# Design review: an antibody Fv against thiamine biosynthesis protein S

The target was thiamine biosynthesis protein S from Chrysochromulina.

Target sequence: MQKQLKILKINGFKCFFQEPFSVLELTNYMGFNKNVIVVDYNGYILEVTSWPKTFLKHNDCLEILSMAGGG

Starting Fv, with heavy (HC) and light (LC) chains each numbered sequentially: VH: EVQLVESGGGLVQPGGSLRLSCAASGFTFRVYFMHWVRQAPGKGLEWVAYIKEGSSYTSYADSVKGRFTISADTSKNTAYLQMNSLRAEDTAVYYCARDVLIRDGDTYYLGVGWLAYWGQGTLVTVSS VL: DIQMTQSPSSLSASVGDRVTITCRASQSIDDLLAWYQQKPGKAPKLLIYSASSLQSGVPSRFSGSRSGTDFTLTISSLQPEDFATYYCQQGYVTPYTFGQGTKVEIK

The predicted pose of the binder on its target:
């Protein structure tokens, strides 16, 4: 069975990915600390409790914003 | 340092079974997919299967569907390949390999099968 | 499945030669192609990803290019450590298929 890669934007950068792939998995793979970031999912702030249940789709747009000022 | 170590290869009769293990070290919770790729003696590379870390999401090459099962135990940082109903044409060196998040300029790649890390391989011989 | 046809199957070259290896995909795969080097008794090593991007630690004499569904690996000045077998691989869709390999031998 053939599975084509999908495309999303992260902070303006193109990302090729496979489904299924959740917002939580994405933040883990990119190495973000969930306690210091905010995720804007297609224009809406996504609550952390929703990250494991929100699956990325083709043409999704994420903005990942850091709230930490320092170390 | 990143290491992948395969084990479980050996000699087995046609119709038999064998379970391969791939122990990963130096990787943290960033493991995305673990792959098996095989190479028959004197032949080219053949992708066999992958599993997504922490899930039952898998994919298999047609040549092994229904006979091979890939699995993972994230607590042991280990992937497995259960090989049943083995045939002579399954004789090969079996490599485990791992894709990673790759950034290329303004583009990211997640799970595209570009295998940046490989083990040293384990030989499976299927012969009467 | 996407077939990857590699040419030549083998070639002989001298140190310092420019070497080109081609790989043709049976359908469009965008730039989702990788090149690997494999020496006898060793696992493959990733050289090029995304058709033209050099993997970390790979010498700059290696380069990759694409024209439509045709992909080329070039070694601008062959070195003794470059005698190996080279494989292309598409990363567009499962099953991820490899070309049959090109063995680069000393002349």
């Amino acid at each position: 069975m053939q599975k084509q890669l999908k495309i999303l934007k992260i902070n303006g950068f193109k990302c090729f990915f496979q489904e299924p792939f959740s917002v939580l998995e994405l933040t883990n793979y990119m190495g973000f600390n969930k306690n210091v970031i905010v995720v804007d999912y297609n224009g809406y702030i996504l609550e952390v409790t929703s990250w494991p249940k929100t699956f990325l789709k083709h043409n999704d747009c994420l903005e990942i914003l850091s709230m930490a000022g320092g170390g | 340092e990143v290491q992948l170590v395969e084990s479980g290869g050996g000699l087995v009769q046609p119709g038999g079974s064998l379970r391969l293990s791939c122990a990963a070290s130096g990787f943290t919770f960033r493991v995305y997919f673990m792959h098996w790729v095989r190479q028959a003696p004197g032949k080219g590379l053949e992708w066999v299967a992958y599993i997504k870390e922490g899930s039952s999401y898998t994919s298999y090459a047609d040549s092994v569907k229904g006979r091979f099962t890939i699995s993972a135990d994230t607590s042991k940082n280990t992937a497995y390949l259960q090989m049943n109903s083995l045939r002579a044409e399954d004789t090969a060196v079996y490599y485990c390999a791992r894709d990673v998040l790759i950034r290329d300029g303004d583009t990211y790649y997640l799970g595209v099968g570009w295998l940046a890390y490989w083990g040293q391989g384990t030989l499976v011989t299927v012969s009467s | 499945d996407i077939q990857m046809t590699q040419s030549p199957s083998s070639l002989s070259a001298s140190v310092g030669d420019r070497v080109t290896i081609t790989c043709r995909a049976s359908q469009s795969i965008d730039d989702l192609l990788a090149w690997y080097q494999q020496k006898p008794g060793k696992a493959p090593k990733l050289l090029i990803y995304s058709a033209s991007s050099l993997q970390s630690g790979v010498p700059s004499r290696f380069s990759g290019s694409r024209s439509g569904t045709d992909f080329t690996l070039t070694i601008s000045s062959l070195q003794p450590e470059d005698f190996a077998t080279y494989y292309c691989q598409q990363g567009y869709v499962t099953p991820y298929t490899f070309g049959q390999g090109t063995k680069v031998e000393i002349k």

Every structure and every effect on binding described here came from computation, not experiment.

## HC Y57W + HC T107M

HC Y57, in CDR-H2, lay against target K3, E19 and P20, hydrogen bonding to K3 and the E19 backbone. HC T107, in CDR-H3, touched target K14 and F16. For the variant with tryptophan and methionine in their places, predicted binding deteriorated sharply, so the starting Fv remained the working design.

The variant could not be placed reliably on the target. Losing the tyrosine hydroxyl or adding bulk at either site could have been responsible.

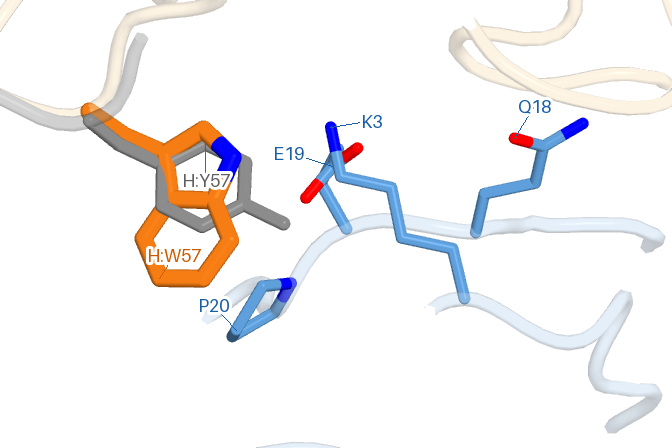
HC Y57W near target K3, Q18, E19 and P20, with the old side chain in gray, the new one in orange and target residues in blue. Only one of the repeated predictions is pictured each time, with dashes for its possible hydrogen bonds; the text counts only contacts that most of the models share.

## HC Y109N

This change put asparagine in place of a CDR-H3 tyrosine that rested against target F16. The binder was now predicted to bind far less readily, and the change was dropped.

No dependable model of the complex emerged. A small polar amide was probably a poor substitute for a broad ring beside phenylalanine.

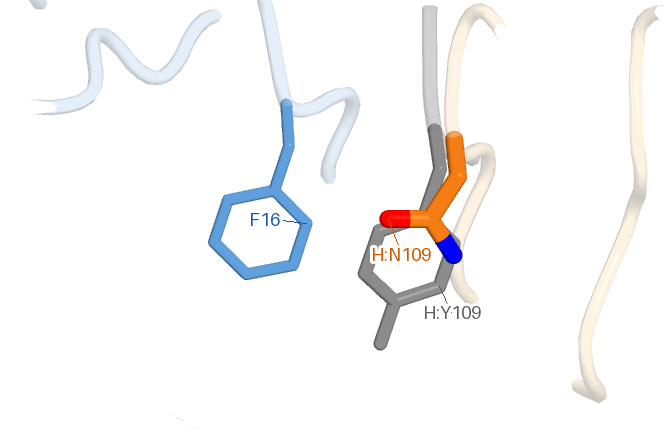
HC Y109N beside target F16.

## LC L32I

LC L32, in CDR-L1, touched target L5 and was changed to its isomer, isoleucine. Against the working design, the variant won on predicted affinity and took its place.

LC I32 kept target L5 and also reached F16, suggesting that its branching better fitted this hydrophobic patch. Elsewhere, HC F33 met target F21, LC D1 hydrogen bonded to target Q2, and HC L110 gained a backbone bond with target Q18. Hydrogen bonds from HC G111 to target Q18 and from HC Y57 to target E19 were lost.

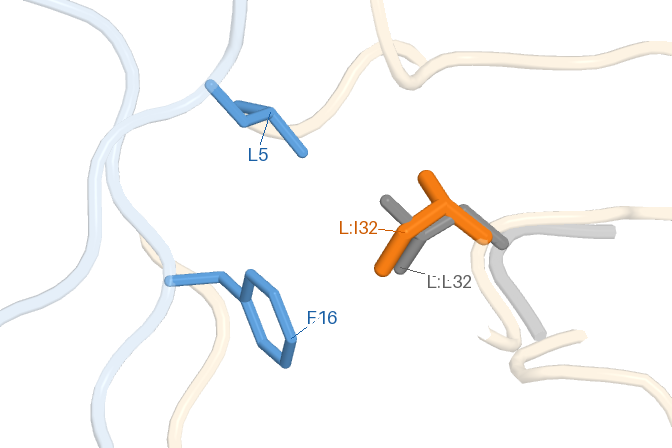
LC L32I with target L5 and F16.

## LC Y92Q

Glutamine replaced LC Y92 in CDR-L3. The tyrosine had leaned on target Q4 and L5, hydrogen bonding to Q4 and pairing backbones with L5. The change left predicted binding about the same and was not kept.

LC Q92 retained only the backbone bond to target L5, which suggested that the ring's contacts added little.

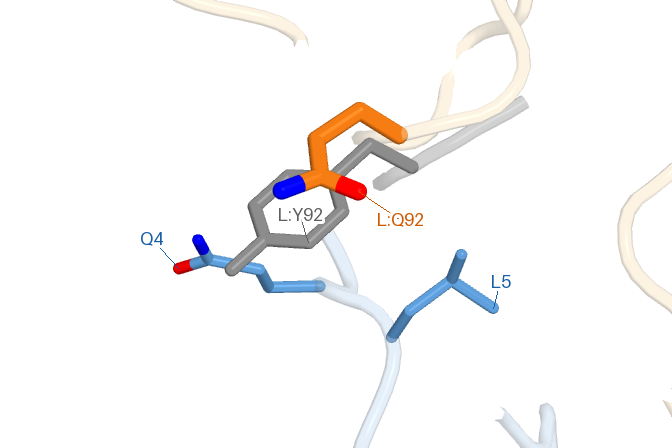
LC Y92Q with target Q4 and L5.

## HC V100A + HC T107V

Both changes lay in CDR-H3, where HC V100 grazed target Y29 and HC T107 touched target K14 and F16. For this variant, predicted binding improved, and both changes entered the working design.

HC A100 had no persistent target contact in this model, HC V107 touched only target F16, and LC T94 gained contact with target K3. Valine resembles threonine with a methyl in place of the hydroxyl, which may have suited the neighboring phenylalanine. Neither change was tried alone, so the credit could not be divided.

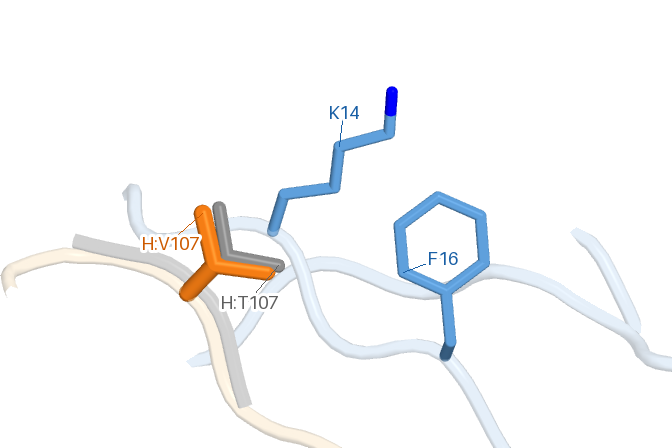
HC T107V with target K14 and F16.

## LC Y92E + LC Y96D

Acidic residues replaced two CDR-L3 tyrosines: LC Y92, which engaged target Q4 and L5, and LC Y96, which hydrogen bonded to target Q18. The binder was now expected to bind less readily, and the pair was set aside.

LC D96 formed a salt bridge with target K3, but LC E92 only brushed target K3 and Q4 and no longer paired with the L5 backbone. Target Q18 lost its bonds to LC position 96 and the HC L110 backbone. The new charge pair apparently did not repay these losses, though either change could have driven the result.

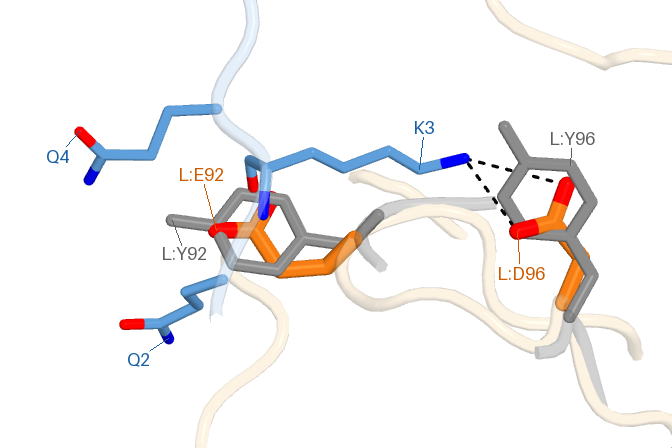
LC Y92E + LC Y96D near target Q2, K3 and Q4, with the old binder laid onto the new pose.

## HC F33P

Proline replaced HC F33, a CDR-H1 residue that sat against target Q18 and F21. The variant lost heavily to the working design on predicted affinity and was discarded.

HC P33 touched target Y29 instead. New contacts appeared, including HC V31 with target N28, while HC L110 lost target C15 and its backbone bond to Q18. Removing the ring and constraining the backbone probably shifted how the Fv sat.

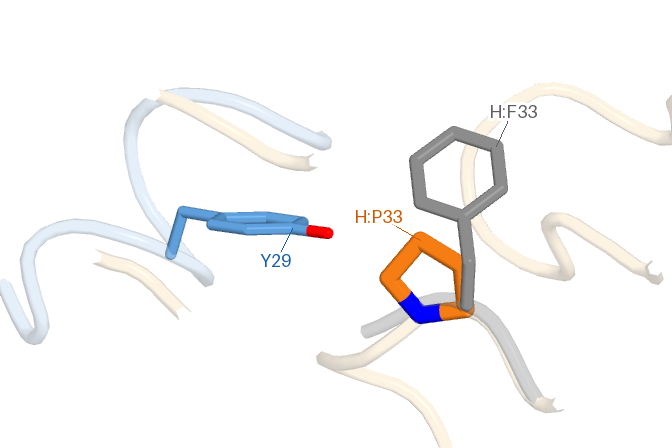
HC F33P near target Y29, with the old binder laid onto the new pose.

## HC Y109V

HC Y109, still resting on target F16, was changed to valine. This greatly weakened predicted binding, and the tyrosine stayed.

HC V109 scarcely reached target F16, and contacts of LC Y92 with target L5 and LC T94 with target K3 disappeared. Together with the asparagine result, this implied that the position needed the ring's reach or flat surface, and that hydrophobicity alone was insufficient.

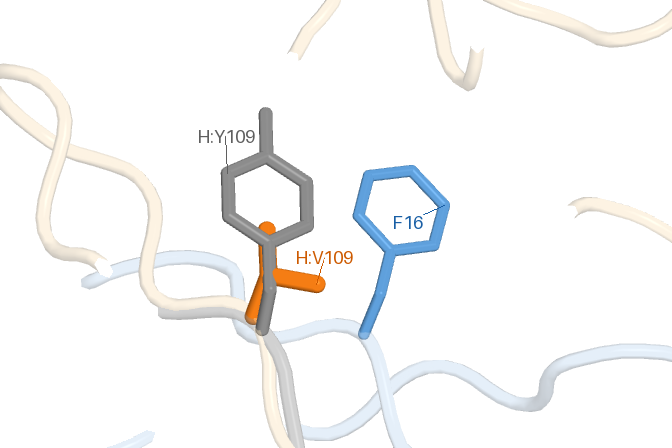
HC Y109V beside target F16.

## HC I102N

HC I102, in CDR-H3, made only glancing contact with target Y29. For the asparagine variant, modelled binding deteriorated severely, and the working design stood.

HC N102 had no lasting target contact. HC K52 no longer lay against target P20, and LC Y92 lost its hydrogen bond to target Q4. These differences did not readily explain so large an effect; the isoleucine may have supported the loop's own shape.

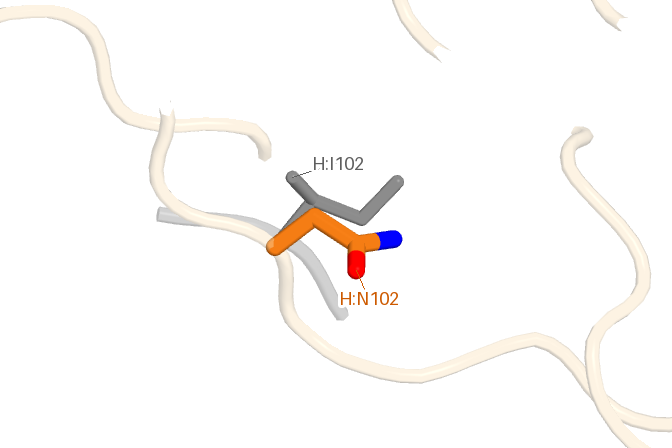
HC I102N, with no target residue close enough to be drawn.

## HC G54S

Serine replaced HC G54, a CDR-H2 residue with no regular partner on the target. The binder was now predicted to bind more readily, and this became the working design.

HC S54 touched target E25 and hydrogen bonded to it, and the neighboring HC S55 backbone also bonded to E25. A small hydroxyl donor likely suited this carboxylate. HC Y32 gained target Y29 and HC F33 gained target P20, while a few contacts lapsed, including HC L110 with target C15.

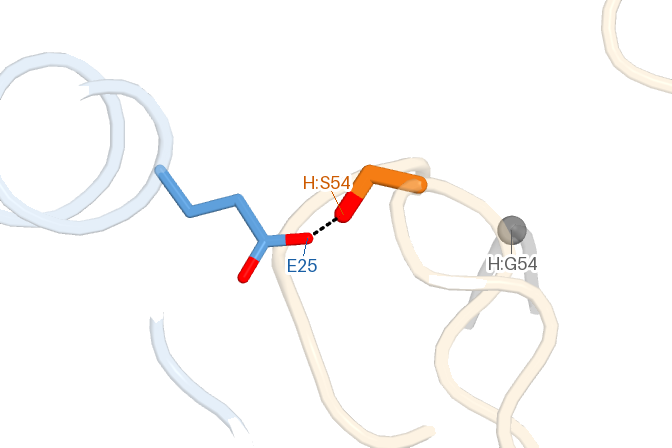
HC G54S beside target E25.

## LC Y92Q with HC S54 in place

LC Y92Q was tried on the updated working design, where the tyrosine still engaged target Q4 and L5. The variant roughly tied on predicted affinity and was not adopted.

LC Q92 touched target Q4 and kept the backbone bond to L5, while LC I32 lost target F16 and LC V93 lost target K3. As before, the ring seemed dispensable when the backbone pairing survived.

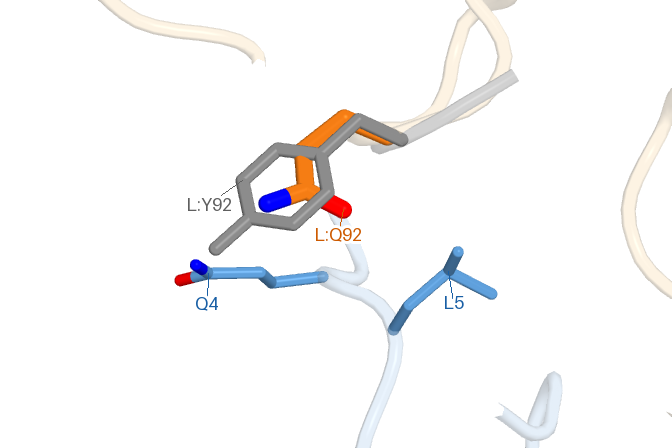
LC Y92Q beside target Q4 and L5.

## HC Y109S + HC G111A

Serine replaced HC Y109, the partner of target F16, and alanine replaced HC G111, whose backbone by then hydrogen bonded to target Y29. Together the changes weakened computed binding drastically, and neither was kept.

The bound arrangement was too uncertain to interpret. The loss matched the earlier removals of the HC Y109 ring, but an added methyl at HC position 111 could also have disturbed CDR-H3.

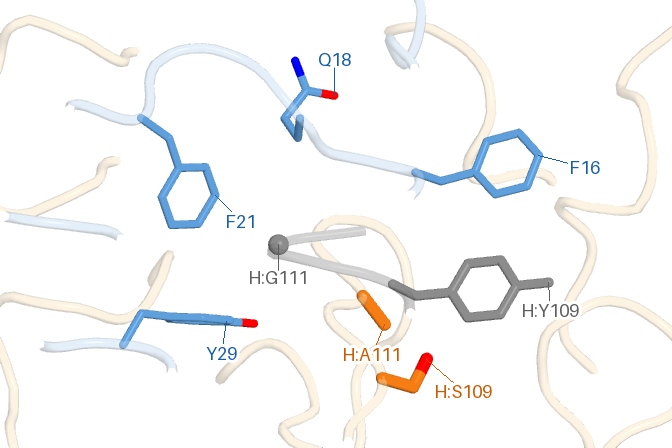
HC Y109S + HC G111A near target F16, Q18, F21 and Y29, with the variant laid onto the earlier design's pose.

## HC Y32N + HC Y108F

HC Y32, in CDR-H1, lay against target Y29. HC Y108, in CDR-H3, nestled among target F13, C15 and M30 and paired backbones with K14 and F16. For the variant carrying asparagine and phenylalanine there, predicted binding deteriorated steeply, so both tyrosines stayed.

HC F108 preserved the tyrosine's contacts, whereas HC N32 no longer held the target. HC F33 lost target P20, and HC S54 and S55 loosened around target E25. This pointed toward HC Y32N, although the pair did not isolate it.

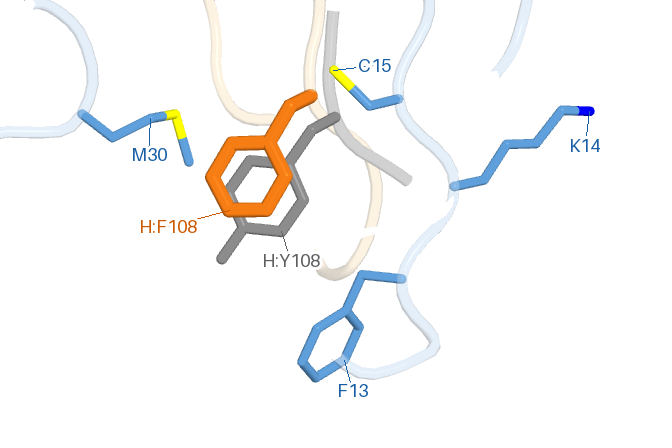
HC Y108F with target F13, K14, C15 and M30.

## HC Y32R

Here the only change was to arginine at HC Y32, the neighbor of target Y29. The binder was now expected to bind much less readily, and the change was rejected.

HC R32 found no stable partner, and the same contacts with target P20 and E25 fell away as in the preceding variant. The tyrosine probably helped to seat both CDR-H1 and CDR-H2, a job a flexible, charged side chain would do poorly.

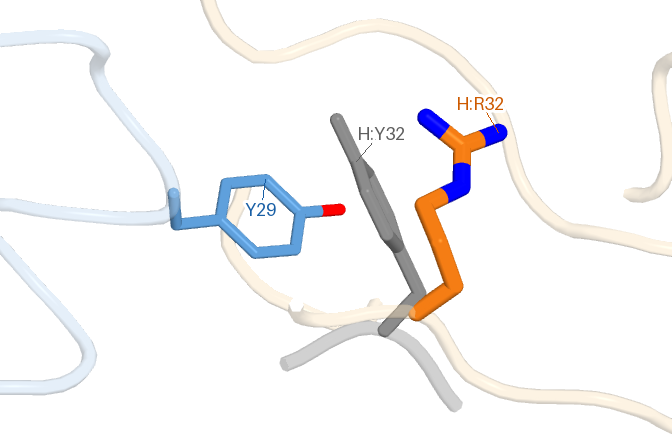
HC Y32R near target Y29.

## HC L110W + LC Y92M

Tryptophan replaced HC L110, which touched target F17, F21 and Y29 and paired backbones with F16 and Q18. Methionine replaced LC Y92 beside target Q4 and L5. Against the working design, the variant lost by a wide margin on predicted affinity and went no further.

HC W110 kept those contacts and added target I10, C15, L26 and M30; LC M92 held only target L5. However, HC Y32 and F33 lost contacts with the target, and HC E53 came near the like-charged target E25. The bulky indole may have displaced neighboring loops, though a cost from the methionine could not be excluded.

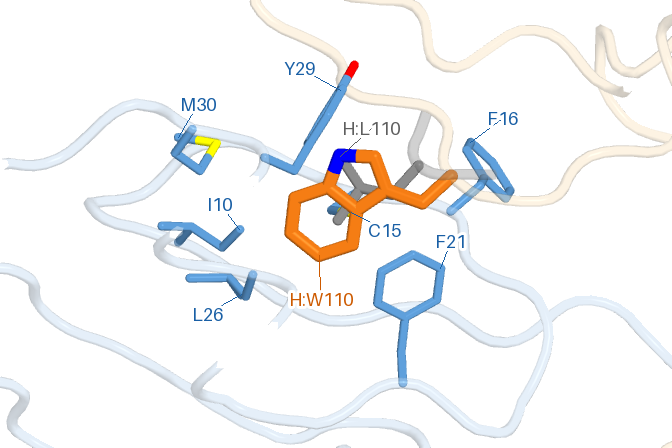
HC L110W among target I10, C15, F16, F21, L26, Y29 and M30.

## HC Y108R

Arginine replaced HC Y108, whose ring lay among target F13, C15 and M30. The change strongly weakened predicted binding and was not carried forward.

HC R108 kept only the backbone bond with target F16, losing the one with K14 and the ring's contacts. HC S55 also lost its hydrogen bonds to target E25. A new salt bridge between LC D30 and target K14 apparently could not compensate for a charged side chain that ill suited this hydrophobic patch.

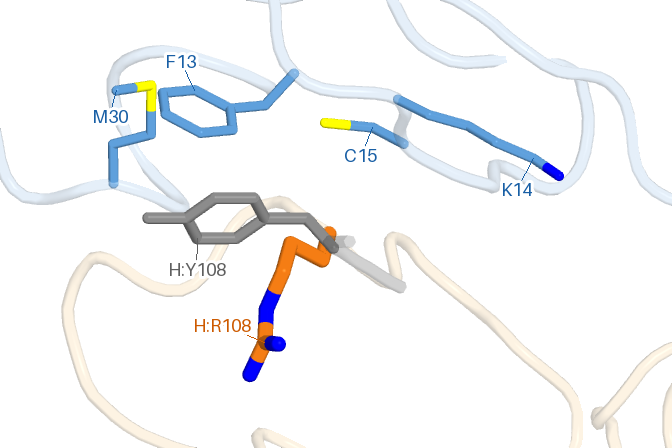
HC Y108R with target F13, K14, C15 and M30.

## The final design and what the predictions favored

The best design carried LC L32I + HC V100A + HC T107V + HC G54S. Its interface was modelled with confidence, and it was predicted to bind far better than the starting Fv.

Final sequence: VH: EVQLVESGGGLVQPGGSLRLSCAASGFTFRVYFMHWVRQAPGKGLEWVAYIKESSSYTSYADSVKGRFTISADTSKNTAYLQMNSLRAEDTAVYYCARDALIRDGDVYYLGVGWLAYWGQGTLVTVSS VL: DIQMTQSPSSLSASVGDRVTITCRASQSIDDILAWYQQKPGKAPKLLIYSASSLQSGVPSRFSGSRSGTDFTLTISSLQPEDFATYYCQQGYVTPYTFGQGTKVEIK

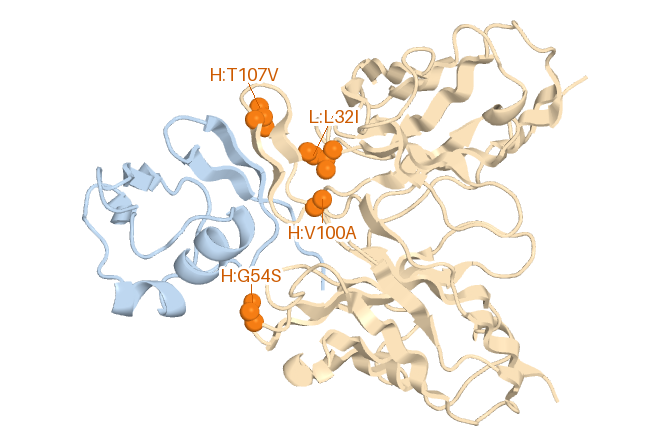
The whole final complex, with the target in pale blue, the binder in pale orange and side chains that differ from the start as orange spheres.

The predictions favored a CDR-H3 that paired with the target's strand, through backbone bonds from HC Y108 and L110 to target K14, F16 and Q18. Along it, they favored an aromatic ring at HC 108 for target F13, C15 and M30, and tyrosine at HC 109 for target F16. Leucine at HC 110 covered target F17, F21 and Y29, while the compact, branched HC V107 and LC I32 also met target F16.

Near the target's helix, the preferred residues were aromatics at HC 32 and 33, facing target Y29 and F21, and a small hydrogen bond donor at HC 54, joining HC K52 and S55 around target E25. CDR-L3 held the target's N-terminal stretch, where LC 92 accepted tyrosine or glutamine with its backbone bond to target L5 intact.

The predictions argued against smaller side chains at HC 109, arginine at HC 32 or 108, proline at HC 33, and asparagine at HC 102 despite that position's marginal contact. Tryptophan at HC 57 or 110 and acids at LC 92 and 96 also fared poorly, but only in paired changes, so the case against each was less certain. An added salt bridge or a larger contact patch brought no predicted gain in variants that unsettled the strand pairing or the aromatic contacts around it.